# Side-chain replacements in a minibinder against a Schistosoma Mucin-2-like protein

A cysteine with its backbone open to hydrogen bonding distinguished the binding site on the Mucin-2-like protein of *Schistosoma*. It lay on a strand beside a helix bearing both nonpolar and charged side chains. All structures and binding changes described here came from a predictive model's assessment of each variant, not from measurement.

Target sequence, possibly a single domain of the protein: MVIFSSYWPISFHFVLSNKKIVSTNYWIDSTIYHQTNNSAIDWDPSYADTTSLNYAVLSKQYCYLIMRTLEKATLTANKQKACTKVVFSPRQILIIWEKRQATSNTTSNVVGGNATIQINSTSTDVINTTDFTNAFTTTYNTSVQSNDTIQLYDIQTGL

Starting minibinder, 65 residues: QSERERERGMSEAERRRMERQRVLQMLQMLKQLDDMGMPNFYFNDGENEAAARAVKAAMAQLMSQ

Computed backbone of the complex, before any changes:
């Protein structure tokens, strides 16, 4: 059989691939705060430098929270998944209540994170974005622990 | 030179001690995260190699002090 470079006949491959595995990449975007809920993490250029210690620590902390959440969510708990990419960027936040009590606005550049999560499923069991968003945000909000080092705010997800 | 250099010179030992402590704390956080060993908690090879290089550089800095 010159057409196929496989040891196995096509019919054997068809039987073995009866349930195909699909990899789907989801992104999770949020603003990252210190555990105390008092303050967002101030932006520093080192968070954009993937060779920095600041990036290494925060990216692992971010992925840990995300993966812990997905292991607790029924929809994703039993699926193979990985945190495959993290990008940090500056985000502007506006303190509006100070505007009402003072004559000036304050803005801060804080850390926003965008993580890519790869989830493997069968072709009939691919999780749509609405279900992923609901599962992640509901589970995250109920899984926060007092000894967490960071917290996630303004969570958005998609494909 | 400047006032910043004099101020920096006057607190140089304190600054080094604080920086050393901060670096050590970050390395301990990375170790703790690694020890948790979460199933399916994977970074791509590029991210893992970058983190390893950052750790190596930080360790070298600590040893040189």
């Amino acid at each position: 059989m010159v057409i196929f470079s496989s040891y196995w006949p096509i019919s054997f491959h068809f039987v073995l691939s009866n349930k195909k595995i699909v990899s789907t990449n989801y992104w999770i975007d949020s603003t990252i705060y210190h555990q105390t809920n008092n303050s967002a993490i101030d932006w520093d250029p080192s968070y954009a430098d993937t060779t920095s210690l600041n990036y290494a620590v925060l990216s692992k902390q971010y992925c840990y929270l995300i993966m812990r959440t997905l292991e607790k969510a029924t929809l994703t708990a039993n699926k193979q998944k990985a945190c495959t990419k993290v990008v940090f960027s500056p985000r502007q936040i506006l303190i509006i209540w100070e505007k009402r009590q003072a004559t000036s606005n304050t803005t801060s550049n804080v850390v926003g994170g965008n993580a890519t999560i790869q989830i493997n499923s069968t072709s009939t069991d691919v999780i749509n974005t609405t279900d992923f968003t609901n599962a992640f945000t509901t589970t995250y909000n109920t899984s926060v622990q007092s000894n967490d080092t960071i917290q996630l705010y303004d969570i958005q997800t998609g494909l | 030179q400047s006032e910043r250099e004099r101020e920096r010179g006057m607190s140089e030992a304190e600054r080094r001690r604080m920086e050393r402590q901060r670096v050590l704390q970050m390395l301990q956080m990375l170790k703790q995260l690694d020890d948790m060993g979460m199933p399916n908690f994977y970074f791509n090879d590029g991210e893992n190699e970058a983190a390893a290089r950052a750790v190596k550089a930080a360790m070298a800095q600590l040893m040189s002090q």

The binder's second helix lay along the target helix, with Met26, Leu27, Met29 and Leu30 covering target Leu53 and Val57. In the following loop, binder Tyr42 formed a backbone hydrogen bond with the strand cysteine, Cys83, while the third helix met target Ser52 and Tyr55. A script chose the replacements, all in the binder. Each design was made from, and compared with, the best so far, called the reference.

## Tyr42 to Leu

Replacing Tyr42 with Leu was predicted to diminish binding. The tyrosine had rested against target Ala82 while bonding to Cys83. Leucine offers the same backbone, which suggested that the ring mattered, but the new complex was too uncertain to show how.

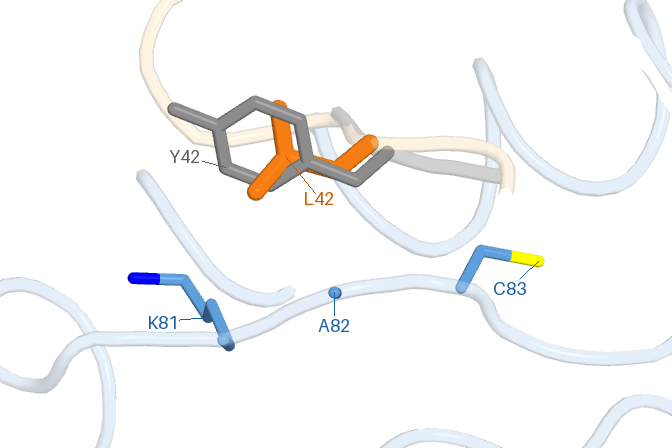
Tyr42 to Leu near target Lys81, Ala82 and Cys83, with the old side chain gray, the new one orange and target residues blue. Dashes in these pictures mark polar contacts in a single prediction; the text goes by what most predictions agree on, which may be fewer bonds.

## Ala54 to Phe

With Phe in place of Ala54, the design ranked lower. The third-helix alanine had sat against target Ser52, where a phenyl ring may not have fitted, although no reliable arrangement emerged to confirm this.

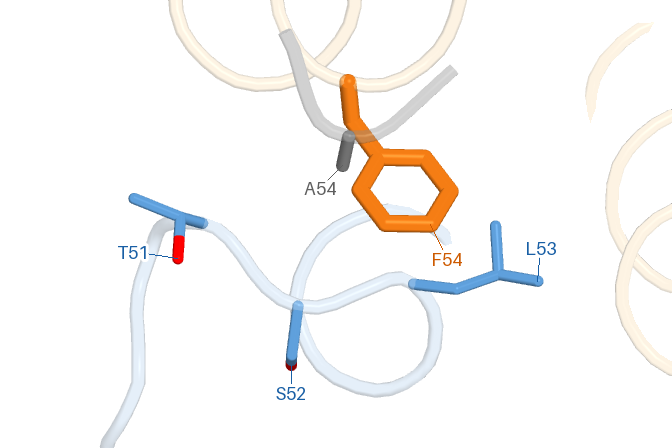
Ala54 to Phe beside target Thr51, Ser52 and Leu53.

## Leu33 to His and Pro39 to Ile

Changing Leu33 to His and Pro39 to Ile, both in the second helix, gave a predicted loss. Leu33 had contacted target Lys60 and Gln61, whereas Pro39 only grazed target Glu71. The variant could not be placed with confidence, and neither replacement could be blamed individually.

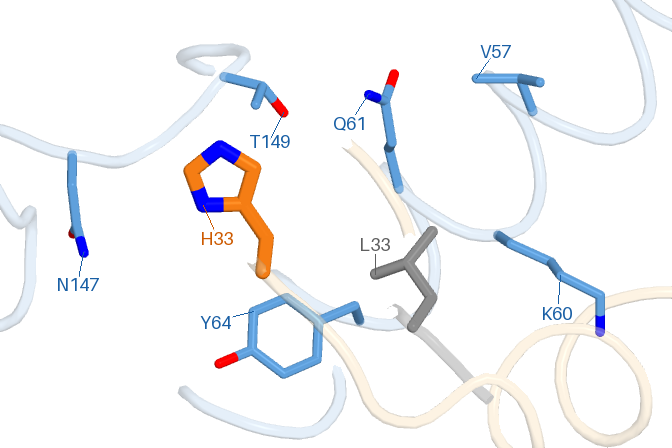
Leu33 to His, laid onto the earlier design's pose, near target Val57, Lys60, Gln61 and Tyr64.

## Met38 to Tyr

Predicted affinity was lower when Met38 became Tyr. The flexible methionine, late in the second helix, had leaned on target Tyr64. A rigid ring was perhaps harder to accommodate, but its position remained unresolved.

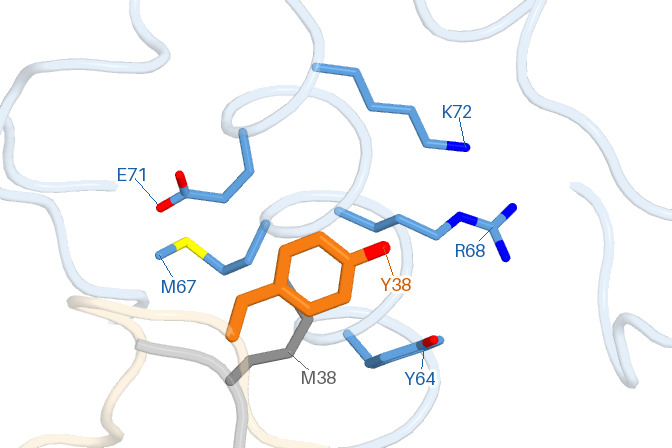
Met38 to Tyr with target Tyr64, Met67, Arg68 and Glu71.

## Ala51 to Val

The replacement of Ala51 by Val was expected to reduce affinity. This third-helix alanine had only brushed target Ala56 and Lys60. Valine's branching suits helices less well, a possible explanation in the absence of a dependable pose.

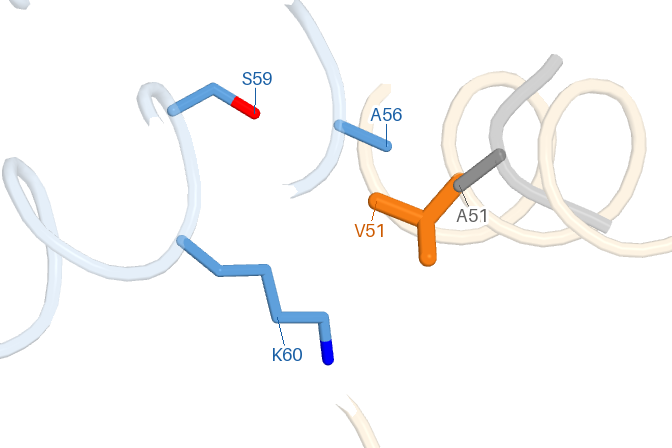
Ala51 to Val near target Ala56, Ser59 and Lys60.

## Met38 to Val and Glu47 to Met

Together, Met38 to Val and Glu47 to Met were predicted to boost binding. Val38 kept the contact with target Tyr64. In the third helix, Glu47 had packed against and hydrogen-bonded to target Tyr55, whereas Met47 met target Cys63, a suitable partner for a nonpolar chain.

The binder also shifted: its Phe41 reached target Glu71, and its Tyr42 exchanged the backbone bond for packing against target Tyr64 and Met67. The gain could not be assigned to either replacement, and both entered the new reference.

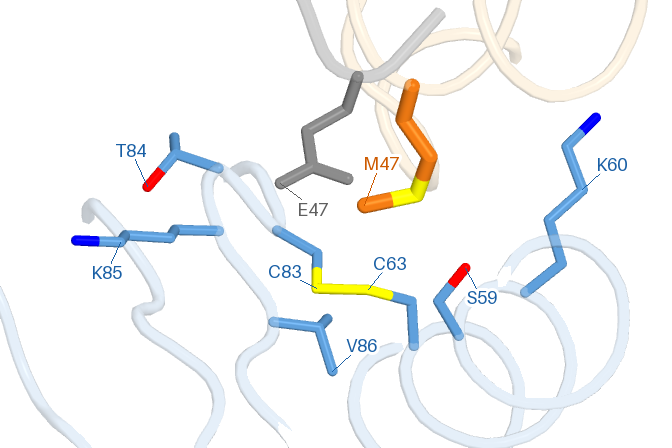
Glu47 to Met among target Ser59, Lys60, Cys63 and Cys83 through Val86.

## Phe41 to Glu and Tyr42 to Gln

A design combining Phe41 to Glu with Tyr42 to Gln ranked lower. Both loop rings had contacted target Met67 and Glu71, and Tyr42 also reached target Tyr64 and Arg68. Glu41 found no stable partner, while Gln42 bonded to the backbone of target Cys83. Binder Met47 gained contacts along the target strand, apparently too little to offset the lost aromatic packing.

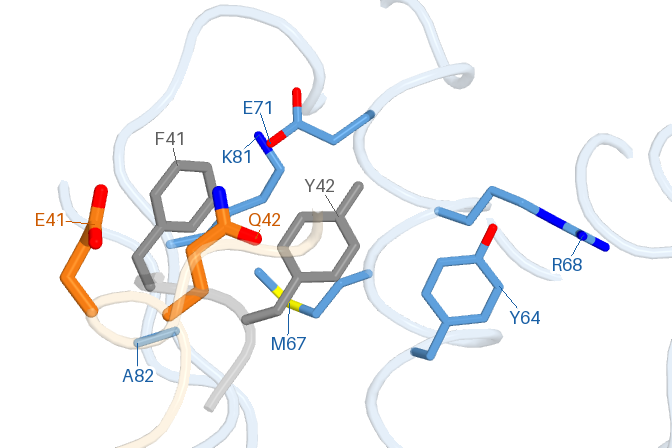
Phe41 to Glu and Tyr42 to Gln with target Tyr64, Met67, Arg68, Glu71, Lys81 and Ala82.

## Tyr42 to Gln

Alone, Tyr42 to Gln left predicted affinity about unchanged, and it was not retained. The glutamine left the target helix and skimmed target Lys81 to Cys83. New contacts of binder Val38 with target Glu71, and binder Phe41 with target Cys63, may have compensated. The preceding loss therefore seemed to depend on removing Phe41, at least when Tyr42 was also absent.

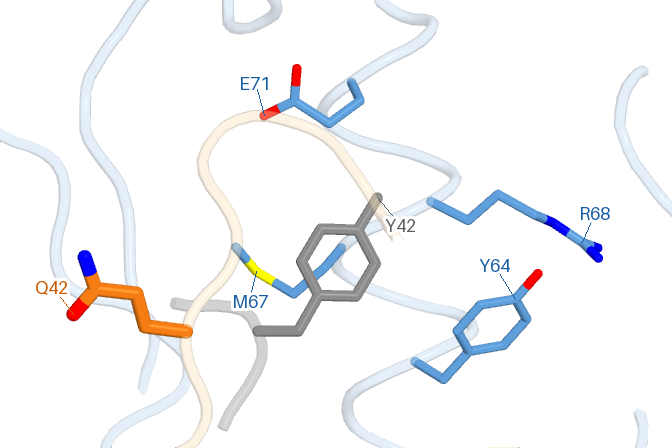
Tyr42 to Gln with target Tyr64, Met67, Arg68 and Glu71.

## Ala54 to Arg

Exchanging Ala54 for Arg produced a large predicted loss. In the reference, the alanine lay against target Leu53; the variant had no credible placement. Since Phe had also been disfavored here, limited space was a plausible common cause.

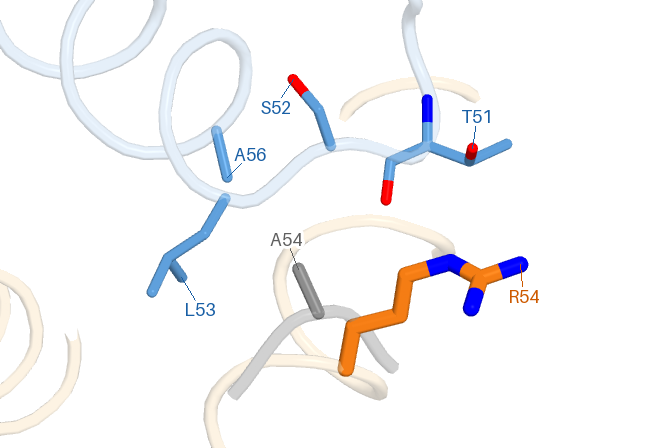
Ala54 to Arg beside target Thr51, Ser52, Leu53 and Ala56.

## Ala50 to His

Predicted affinity was far higher after Ala50 was changed to His. The third-helix alanine had scarcely reached target Thr50, but the histidine ring packed against both Thr50 and Tyr55, probably filling unused space. Binder Tyr42 and Asn44 gained backbone bonds to target Cys83, and binder Met47 reached target Thr84. Meanwhile, binder Val38 and Phe41 lost their packing on the target helix. This design became the reference.

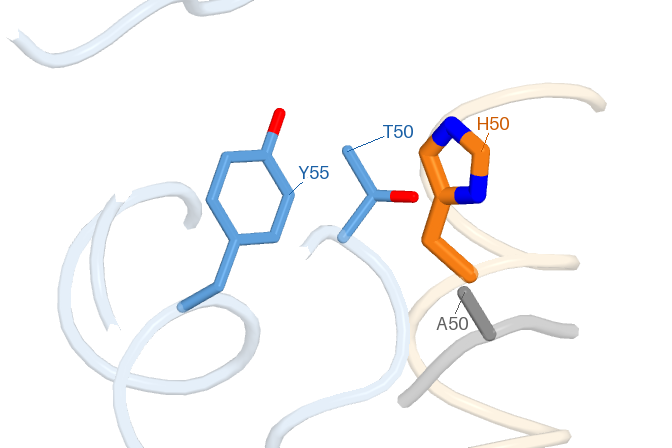
Ala50 to His with target Thr50 and Tyr55.

## Tyr42 to Asp

Substituting Asp for Tyr42 was expected to reduce affinity sharply. Tyrosine had covered target Tyr64, Met67 and Glu71 while bonding to Cys83; aspartate held no lasting contact, and binder Asn44 also lost its bond to that cysteine. A short, negative side chain was probably ill suited to a partly nonpolar patch bordered by glutamate.

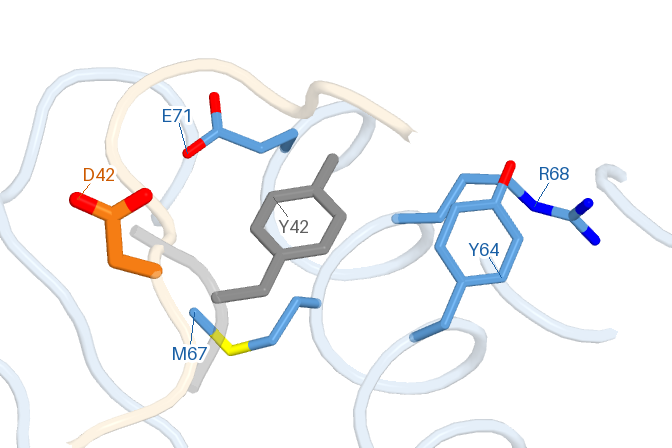
Tyr42 to Asp with target Tyr64, Met67, Arg68 and Glu71.

## Met29 to Gln and Phe43 to Leu

The design carrying Met29 to Gln and Phe43 to Leu ranked far lower. Met29's packing on target Val57 dwindled to a glancing contact. Phe43 had rested on target Lys60 and Cys63, but Leu43 met target Ala82 instead, and binder Tyr42 lost its hold on the target helix. Either replacement could have contributed.

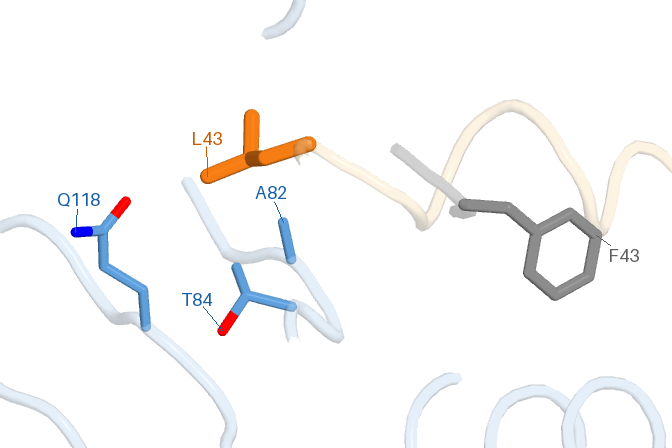
Phe43 to Leu, with the old binder laid onto the new pose, near target Ala82, Thr84 and Gln118.

## Phe41 to Glu and Ala57 to Lys

Pairing Phe41 to Glu with Ala57 to Lys brought a predicted gain, and both were carried forward. Position 41 only grazed target Lys81 and Ala82 before and after, so its ring had probably become dispensable once it left the target helix. Unlike alanine, Lys57 in the third helix lightly touched target Asp49 and Thr51. Charge attraction was possible, but such faint contacts did not explain the gain.

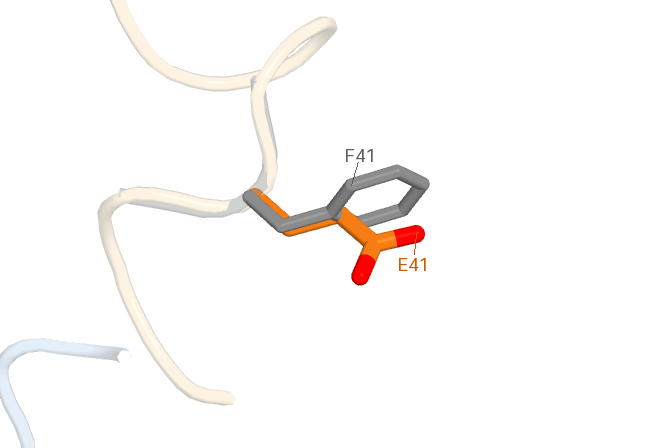
Phe41 to Glu, with no target residue close enough to be drawn.

## Gly37 to Pro and Pro39 to Arg

Converting Gly37 to Pro and Pro39 to Arg was predicted to diminish binding. Neither second-helix position had steadily engaged the target, and Pro37 still did not. Arg39 formed a salt bridge with target Glu71 but approached the positive Lys81, and the loop's backbone bonds to target Cys83 disappeared. Repulsion, or a backbone constrained by proline, may have outweighed the bridge.

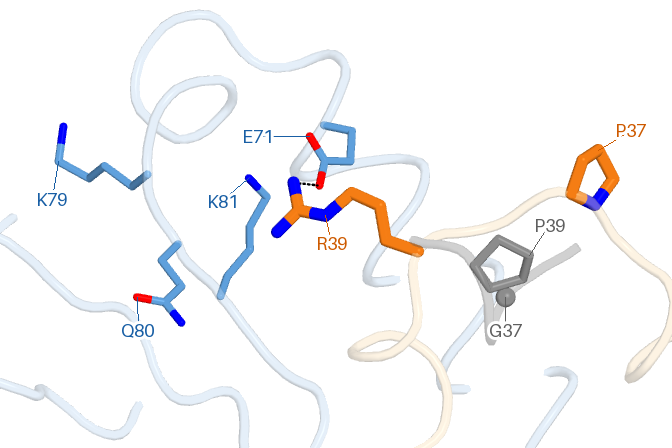
Gly37 to Pro and Pro39 to Arg with target Glu71, Lys79, Gln80 and Lys81.

## Met29 to Gln

On its own, Met29 to Gln made predicted affinity far lower. Glutamine still contacted target Val57 and added a hydrogen bond to target Gln61. Elsewhere, binder Asp34 lost its salt bridge with target Lys60, and binder Met47 left target Lys85. A polar amide may have covered the valine less well, though the local contacts hardly explained so large a loss.

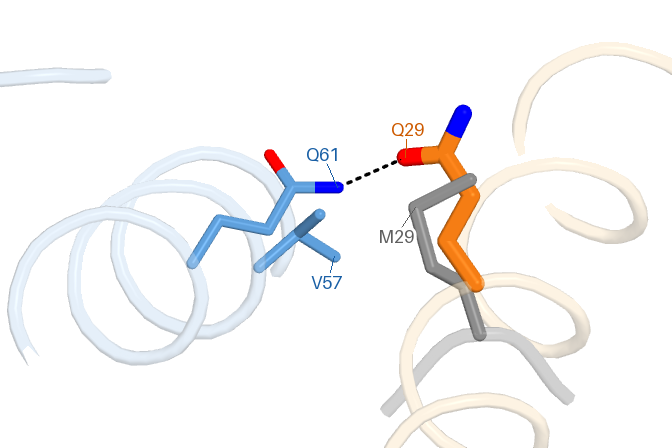
Met29 to Gln beside target Val57 and Gln61.

## Met26 to Ile and Tyr42 to Asp

Met26 to Ile, combined with Tyr42 to Asp, gave a large predicted loss. Met26 had spanned target Leu53, Asn54 and Val57, and Tyr42 had linked the target's helix and strand. No trustworthy pose remained. Because Asp42 had already been strongly disfavored alone, the effect of Ile26 stayed unknown.

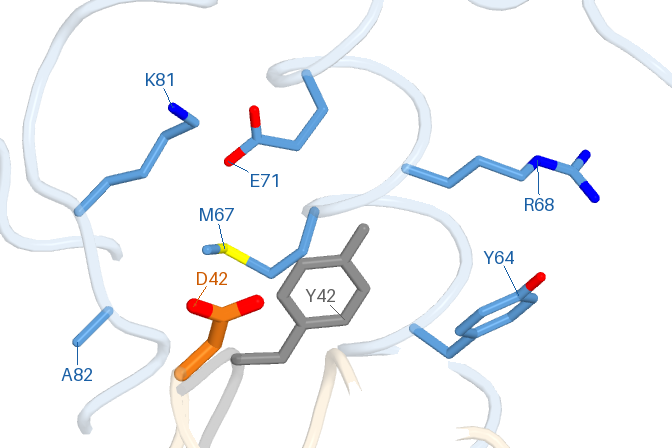
Tyr42 to Asp with target Tyr64, Met67, Arg68, Glu71, Lys81 and Ala82.

## Met29 to Gln and Asn44 to Ser

With Met29 to Gln and Asn44 to Ser, the design ranked about level with the reference, which was kept. Gln29 still touched target Val57, and Ser44 preserved asparagine's backbone bond to target Cys83 and packing on Thr84. Serine apparently offset the cost of Gln29, but the contacts did not reveal how: binder Asp34 again lacked its salt bridge.

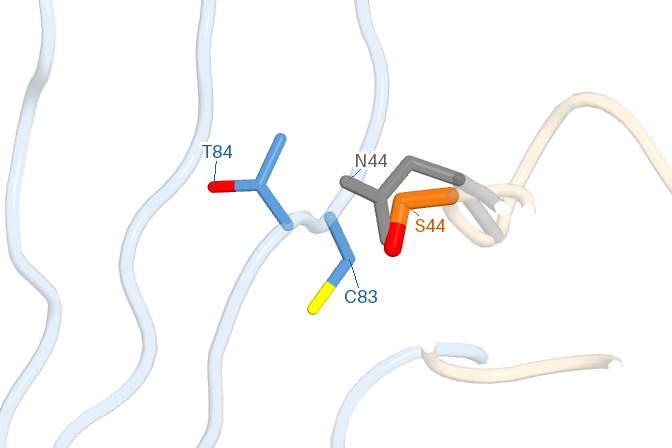
Asn44 to Ser beside target Cys83 and Thr84.

## The final design and the preferences of the site

The best design carried Met38 to Val, Phe41 to Glu, Glu47 to Met, Ala50 to His and Ala57 to Lys. It ranked far higher than the start, and its interface was confidently predicted.

Final sequence: QSERERERGMSEAERRRMERQRVLQMLQMLKQLDDMGVPNEYFNDGMNEHAARAVKKAMAQLMSQ

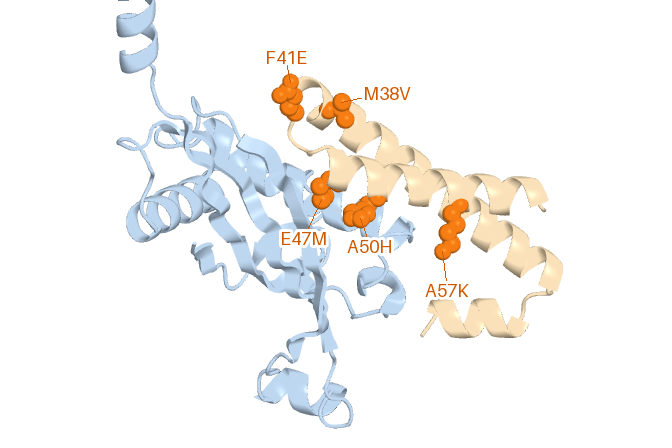
The whole final complex, with the target pale blue, the binder pale orange and side chains that differ from the start as orange spheres.

The predictions favored a nonpolar helical face, formed by binder Val23, Met26, Leu27, Met29, Leu30, Leu33 and Met36, along the target from Leu53 to Tyr64. Binder Asp34 and Asn48 supplied polar partners for target Lys60. In the loop, aromatic Tyr42 and Phe43 covered the target helix, while the backbones of positions 42 and 44 paired with target Cys83. The preferred third helix placed flexible Met47 between the target's helix and strand, the His50 ring against target Thr50 and Tyr55, and a small alanine at position 54.

The predictions disfavored bulk at binder position 54, Asp or Leu at 42, Tyr at 38, Val at 51, and Gln at 29 without Ser44. Some preferences depended on context: Gln42 was tolerated while Phe41 engaged the target helix, and Glu41 appeared in a gain only after that engagement had ended. An added hydrogen bond or salt bridge did not ensure higher predicted affinity when existing contacts were lost.